# Fitting a minibinder to a four-helix bundle

The surface in question belongs to a four-helix bundle protein from the Microgenomates group. It is a largely helical face, with hydrophobic side chains among charged ones and the start of the chain lying alongside.

The target sequence was: MVYKNTEFREKMQKRTKDFSLNLIEVLSRFPKTIPNEILIKQTIRSGTSIGANYREACEAESGKDFVHKIRICKKESKETLYWLELLIEINPNFTNELTELLREAKEFVKIFSSISTKFNS

The 91-residue minibinder began as: NFALNLSRAELEAMFDFLKRLLEQSSPSQKNIVFDMFDRFVDAYLAARAARARDDDDDDDDDDDDDDDDDDDVLLAGMILEFAFLRAEADQ

Every structure and effect on binding here is a computed estimate, presumably reasonable but never measured. Each variant was made from the best design so far, which we will call the template. The starting design had no reliable predicted position on the target.

## The binder's third helix

It seemed that L74F, L80F and E81D, placed together in the template, were unfavorable to predicted binding. All three lay in the binder's third helix, but with no dependable pose before or after, contacts could not explain the result.

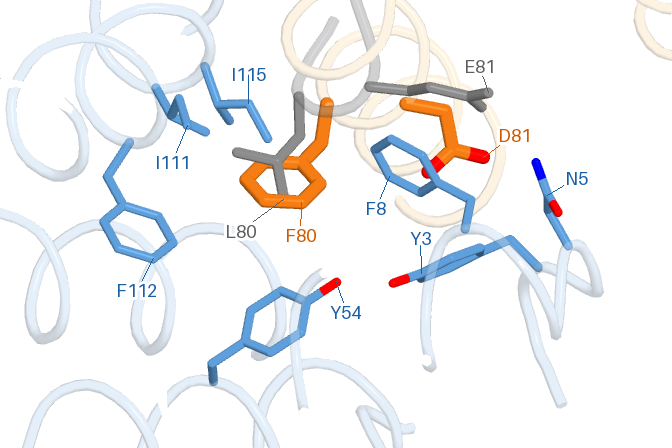
Binder mutations L80F and E81D with target Y3, N5, F8 and I111, showing old side chains in gray, new ones in orange and target residues in blue. Only one of the repeated predictions is pictured each time, with dashes for its possible hydrogen bonds; some don't hold up in repeat predictions, and the text doesn't count them.

Next came L85Y, in the same helix, and modelled binding was essentially unaffected. The tyrosine only grazed target N5, and the mutation was not kept.

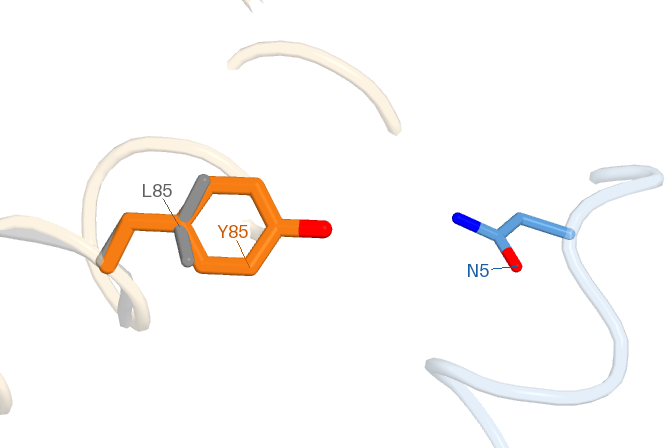
Binder mutation L85Y beside target N5.

When L80A and F84E were introduced, binding was predicted to weaken. Both removed large hydrophobic side chains, which may have mattered, although the pose remained uncertain.

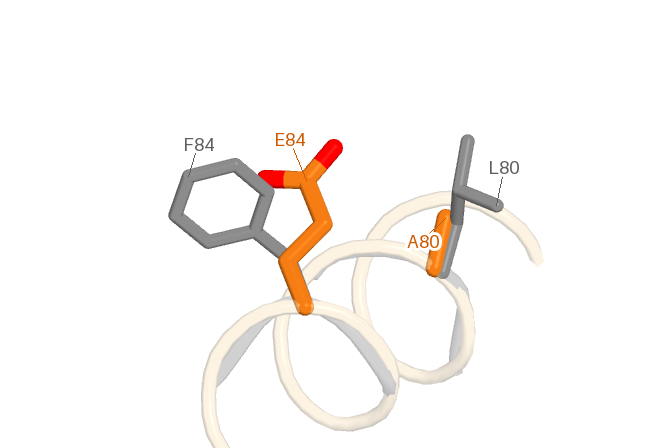
Binder mutations L80A and F84E, with the old binder laid onto the new pose and no target residue near enough to draw.

V73K with E81M appeared inconsequential for computed binding. There were still no trustworthy contacts to interpret, and the starting design remained the template.

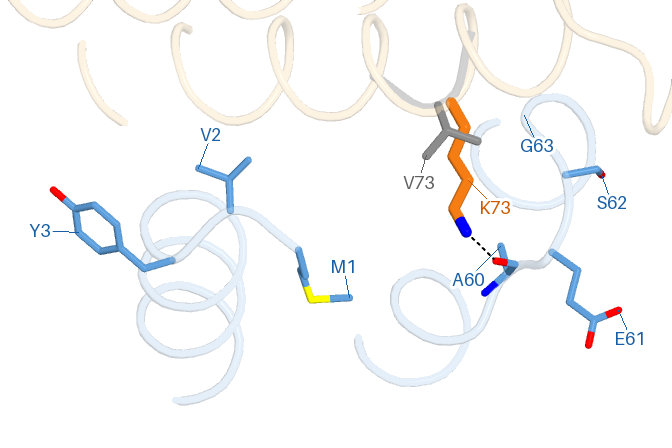
Binder mutation V73K near target V2, Y3, S62 and G63.

Then E12Q, V73F and F84Y were examined together, and predicted binding was enhanced. The binder now had a defined pose. Its F73 lay against target V2, A60, S62, G63 and F66, while its Y84 met target F8, M12 and R15. Binder Q12, in the first helix, made no consistent contact. The aromatic rings plausibly anchored the third helix at two separate points, but we cannot credit any one mutation. All three entered the template.

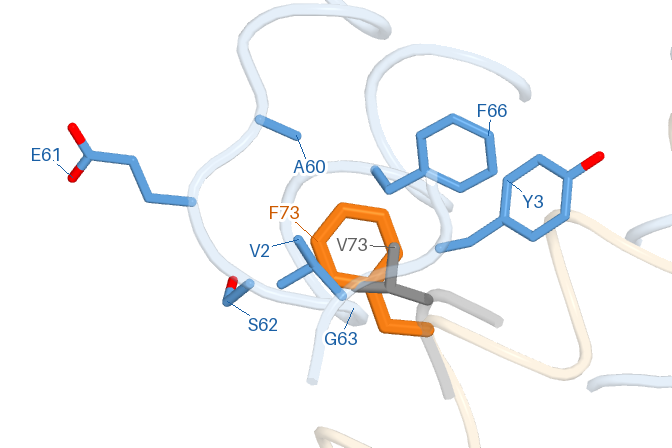
Binder mutation V73F among target V2, A60, S62, G63 and F66.

## The target's N-terminal segment and C-terminal helix

With M78N introduced, binding was expected to improve. The methionine had only brushed target Y3, whereas the asparagine rested against it, so a shorter, polar side chain may have suited that tyrosine better. Elsewhere, binder D38 gained a salt bridge to target K118, and binder D69 and A76 reached target G63 and I115 respectively, although binder I79 lost target F119. N78 was carried forward.

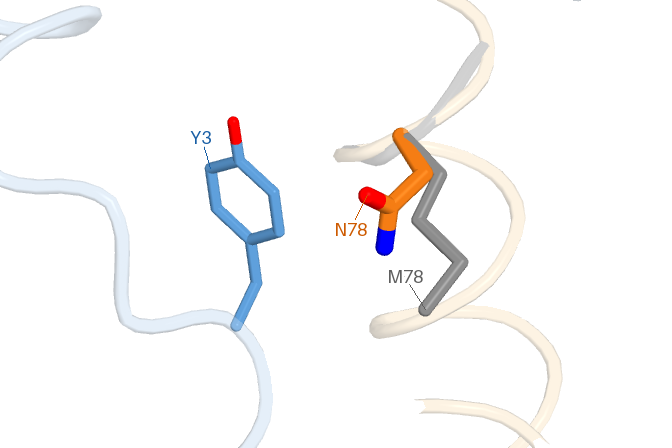
Binder mutation M78N beside target Y3.

A87V, near the end of the third helix, seemed favorable to modelled binding. Alanine had touched only target I111. Valine also reached target E107 and K110, and binder Q91 gained a hydrogen bond to that same E107. The extra methyl groups probably filled space along the target helix, and V87 joined the template.

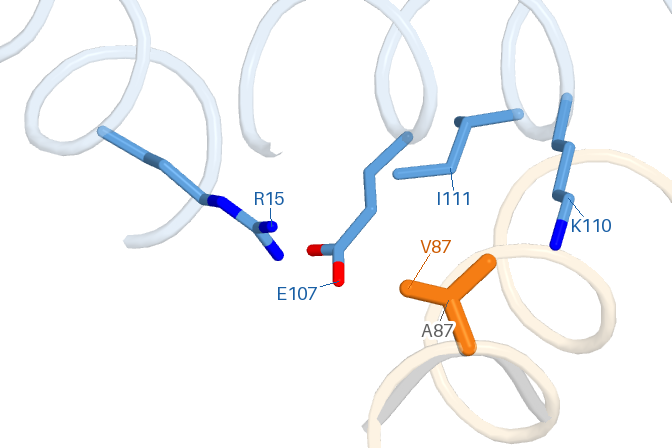
Binder mutation A87V with target E107, K110 and I111.

The next variant carried R8K, in the first helix, and predicted binding was about the same. Arginine had leaned on target V2, while lysine just skimmed target M1, and binder A76 lost touch with target F119. Those contacts apparently counted for little. The template kept R8.

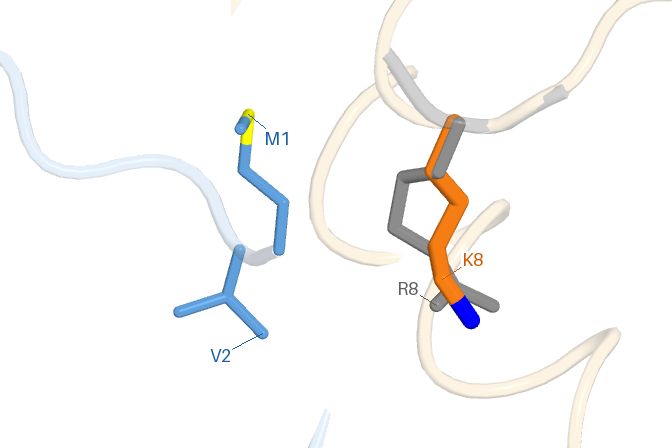
Binder mutation R8K near target M1 and V2.

When I79L went into the third helix, computed binding weakened. Isoleucine had lain against target S114, I115 and K118, and leucine kept only the latter two. Binder D38 lost its salt bridge, and binder L45 shifted from target F119 to K118. Since the two side chains are isomers, shape was the likely issue. I79 stayed.

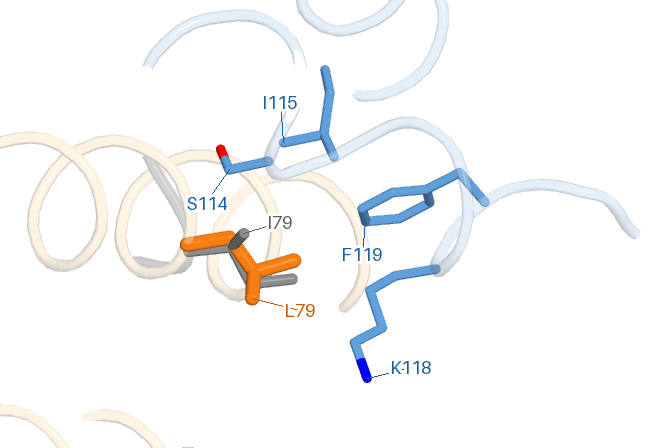
Binder mutation I79L with target S114, I115, K118 and F119.

D72N and A83E, placed together in the third helix, appeared to favor predicted binding. Binder position 72 touched target F119 both before and after. At position 83, alanine had scarcely reached target I111 and S114, while glutamate settled against both. The longer side chain may have helped, as may removing a charge beside a phenyl ring, but the two were not tested apart. Both were carried forward.

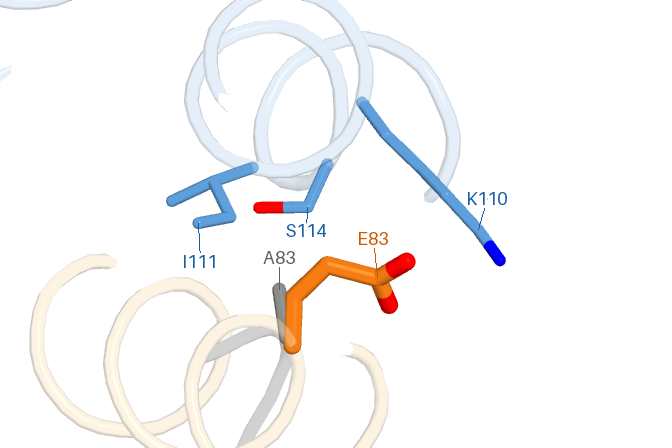
Binder mutation A83E with target K110, I111 and S114.

## Around target Y3 and N5, and across to F119

K19L was examined in the first helix, and modelled binding was diminished. Lysine had made only glancing contact with target N5, leucine made none that lasted, and the salt bridge from binder D38 to target K118 disappeared. So faint a direct contact suggested an indirect effect. The template kept K19.

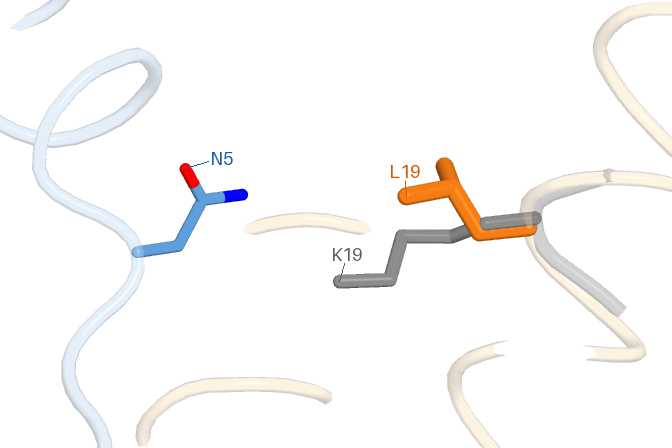
Binder mutation K19L near target N5.

Once G77Q was introduced into the third helix, binding was predicted to weaken. Glycine had hardly met target Y3 and F66. Glutamine pressed against both and hydrogen-bonded to target R9, but binder F73 lost its contact with target Y3. The added bulk perhaps disturbed a better arrangement next door, a reminder that new contacts can carry a cost. G77 stayed.

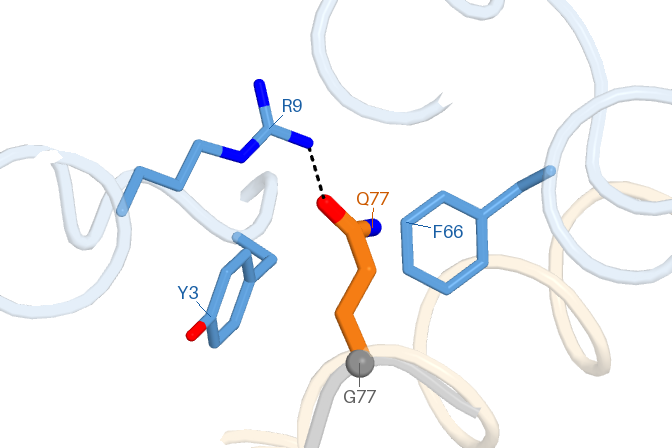
Binder mutation G77Q with target Y3, R9 and F66.

It seemed that D67R, I79V and E81I, all in the third helix, were strongly unfavorable to computed binding. Position 67 had no stable target contact either way. Binder I79 was touching target F119 again in this template, and the shorter valine lost it. Binder E81 had hydrogen-bonded to target Y3 and N5 while resting on target F8. Isoleucine touched N5 and F8, but its side chain could form no such bonds. None of the mutations was kept.

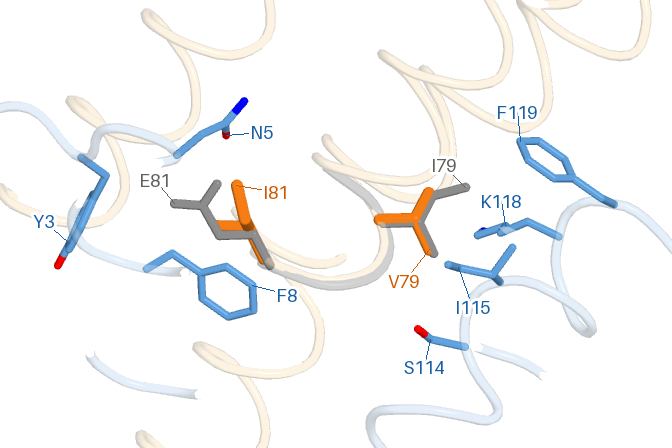
Binder mutations I79V and E81I with target Y3, N5, F8, I115 and F119.

The following variant paired D62E with I79V, and predicted binding was diminished. Binder position 62, in a loop, had no persistent target contact as either residue. Valine again fell short of target F119, and binder N72 lost that ring too. This made I79V the likelier cause, though it was not isolated. The template was unchanged.

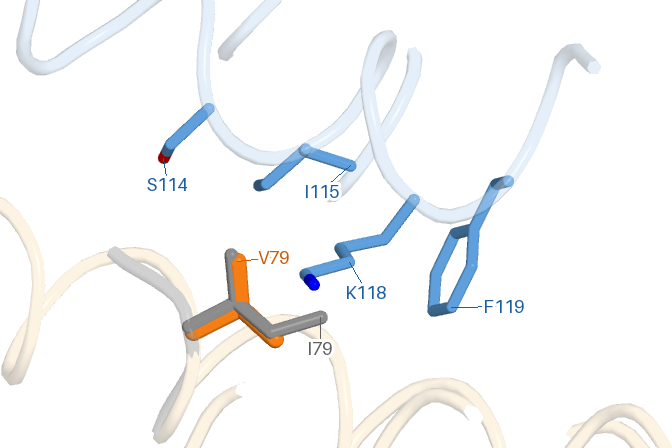
Binder mutation I79V with target S114, I115, K118 and F119.

When I79V and E81L were introduced, binding was expected to weaken sharply. Valine missed target F119 as before, and leucine kept target F8 without the hydrogen bonds to target Y3 and N5. Both variants combining V79 with a hydrophobic residue at 81 had fared worse than the one retaining E81, which suggested that those bonds mattered. The milder result with E81M had come before there was a defined pose to disrupt. This pair was discarded.

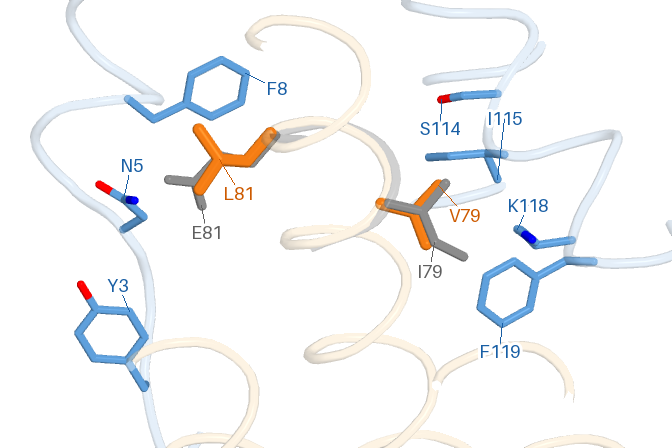
Binder mutations I79V and E81L with target Y3, N5, F8, I115 and F119.

K19D, on its own, appeared highly unfavorable to modelled binding. The binder no longer had a reliable pose, which the faint contact of lysine with target N5 could hardly explain. Removing the positive charge had hurt and reversing it hurt more, so it perhaps helped stabilize this very acidic binder. K19 was retained.

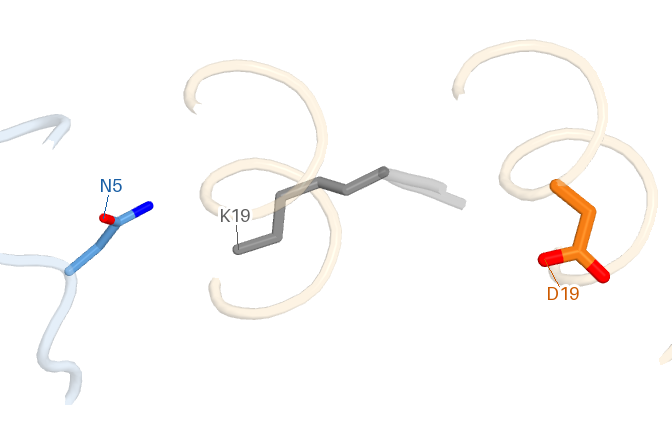
Binder mutation K19D near target N5, with the variant laid onto the earlier design's pose.

D69Y, E81K and E83Y were examined together, and predicted binding was greatly diminished. In the template, binder D69 had sat against target S62 and G63 and hydrogen-bonded to the backbone of target G63 and K64, a role that suits aspartate near the start of a helix. Binder E81 had bonded to target Y3 and N5, and binder E83 had covered target I111 and S114. With all three acids replaced, the pose became uncertain, and their separate effects could not be told apart. The template stood.

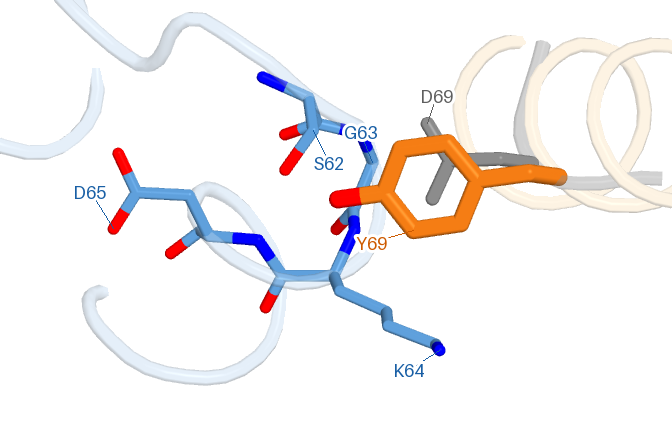
Binder mutation D69Y near target S62, G63, K64 and D65, with the variant laid onto the earlier design's pose.

## The whole interface

The best design carried E12Q, D72N, V73F, M78N, A83E, F84Y and A87V. It was predicted to bind far better than the start, with a confidently modelled interface.

Its sequence was: NFALNLSRAELQAMFDFLKRLLEQSSPSQKNIVFDMFDRFVDAYLAARAARARDDDDDDDDDDDDDDDDDDNFLLAGNILEFEYLRVEADQ

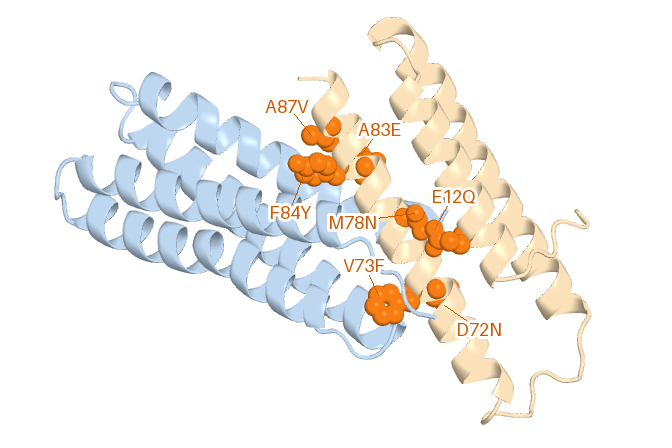
The final complex, with the target in pale blue, the binder in pale orange and side chains that differ from the start as orange spheres.

So what did this target want? The predictions favored one binder helix carrying most of the interface, with aromatic rings at 73 and 84 facing target F66 and F8 respectively. Between them, binder L80 met the hydrophobic patch of target F8, I70, I111, F112 and I115. Isoleucine was preferred at binder position 79, valine at 87 and asparagine at 78, with N72 and E83 favored as a pair.

Around that core, the favored design used acidic side chains: binder E81 for target Y3 and N5, D69 for the target backbone at G63 and K64, D38 and D42 for target K118, and D90 for target K110. The predictions argued against replacing binder K19, crowding position 77 with glutamine or reshaping I79, and, once the pose was established, against combinations that gave up the hydrogen bonds of E81.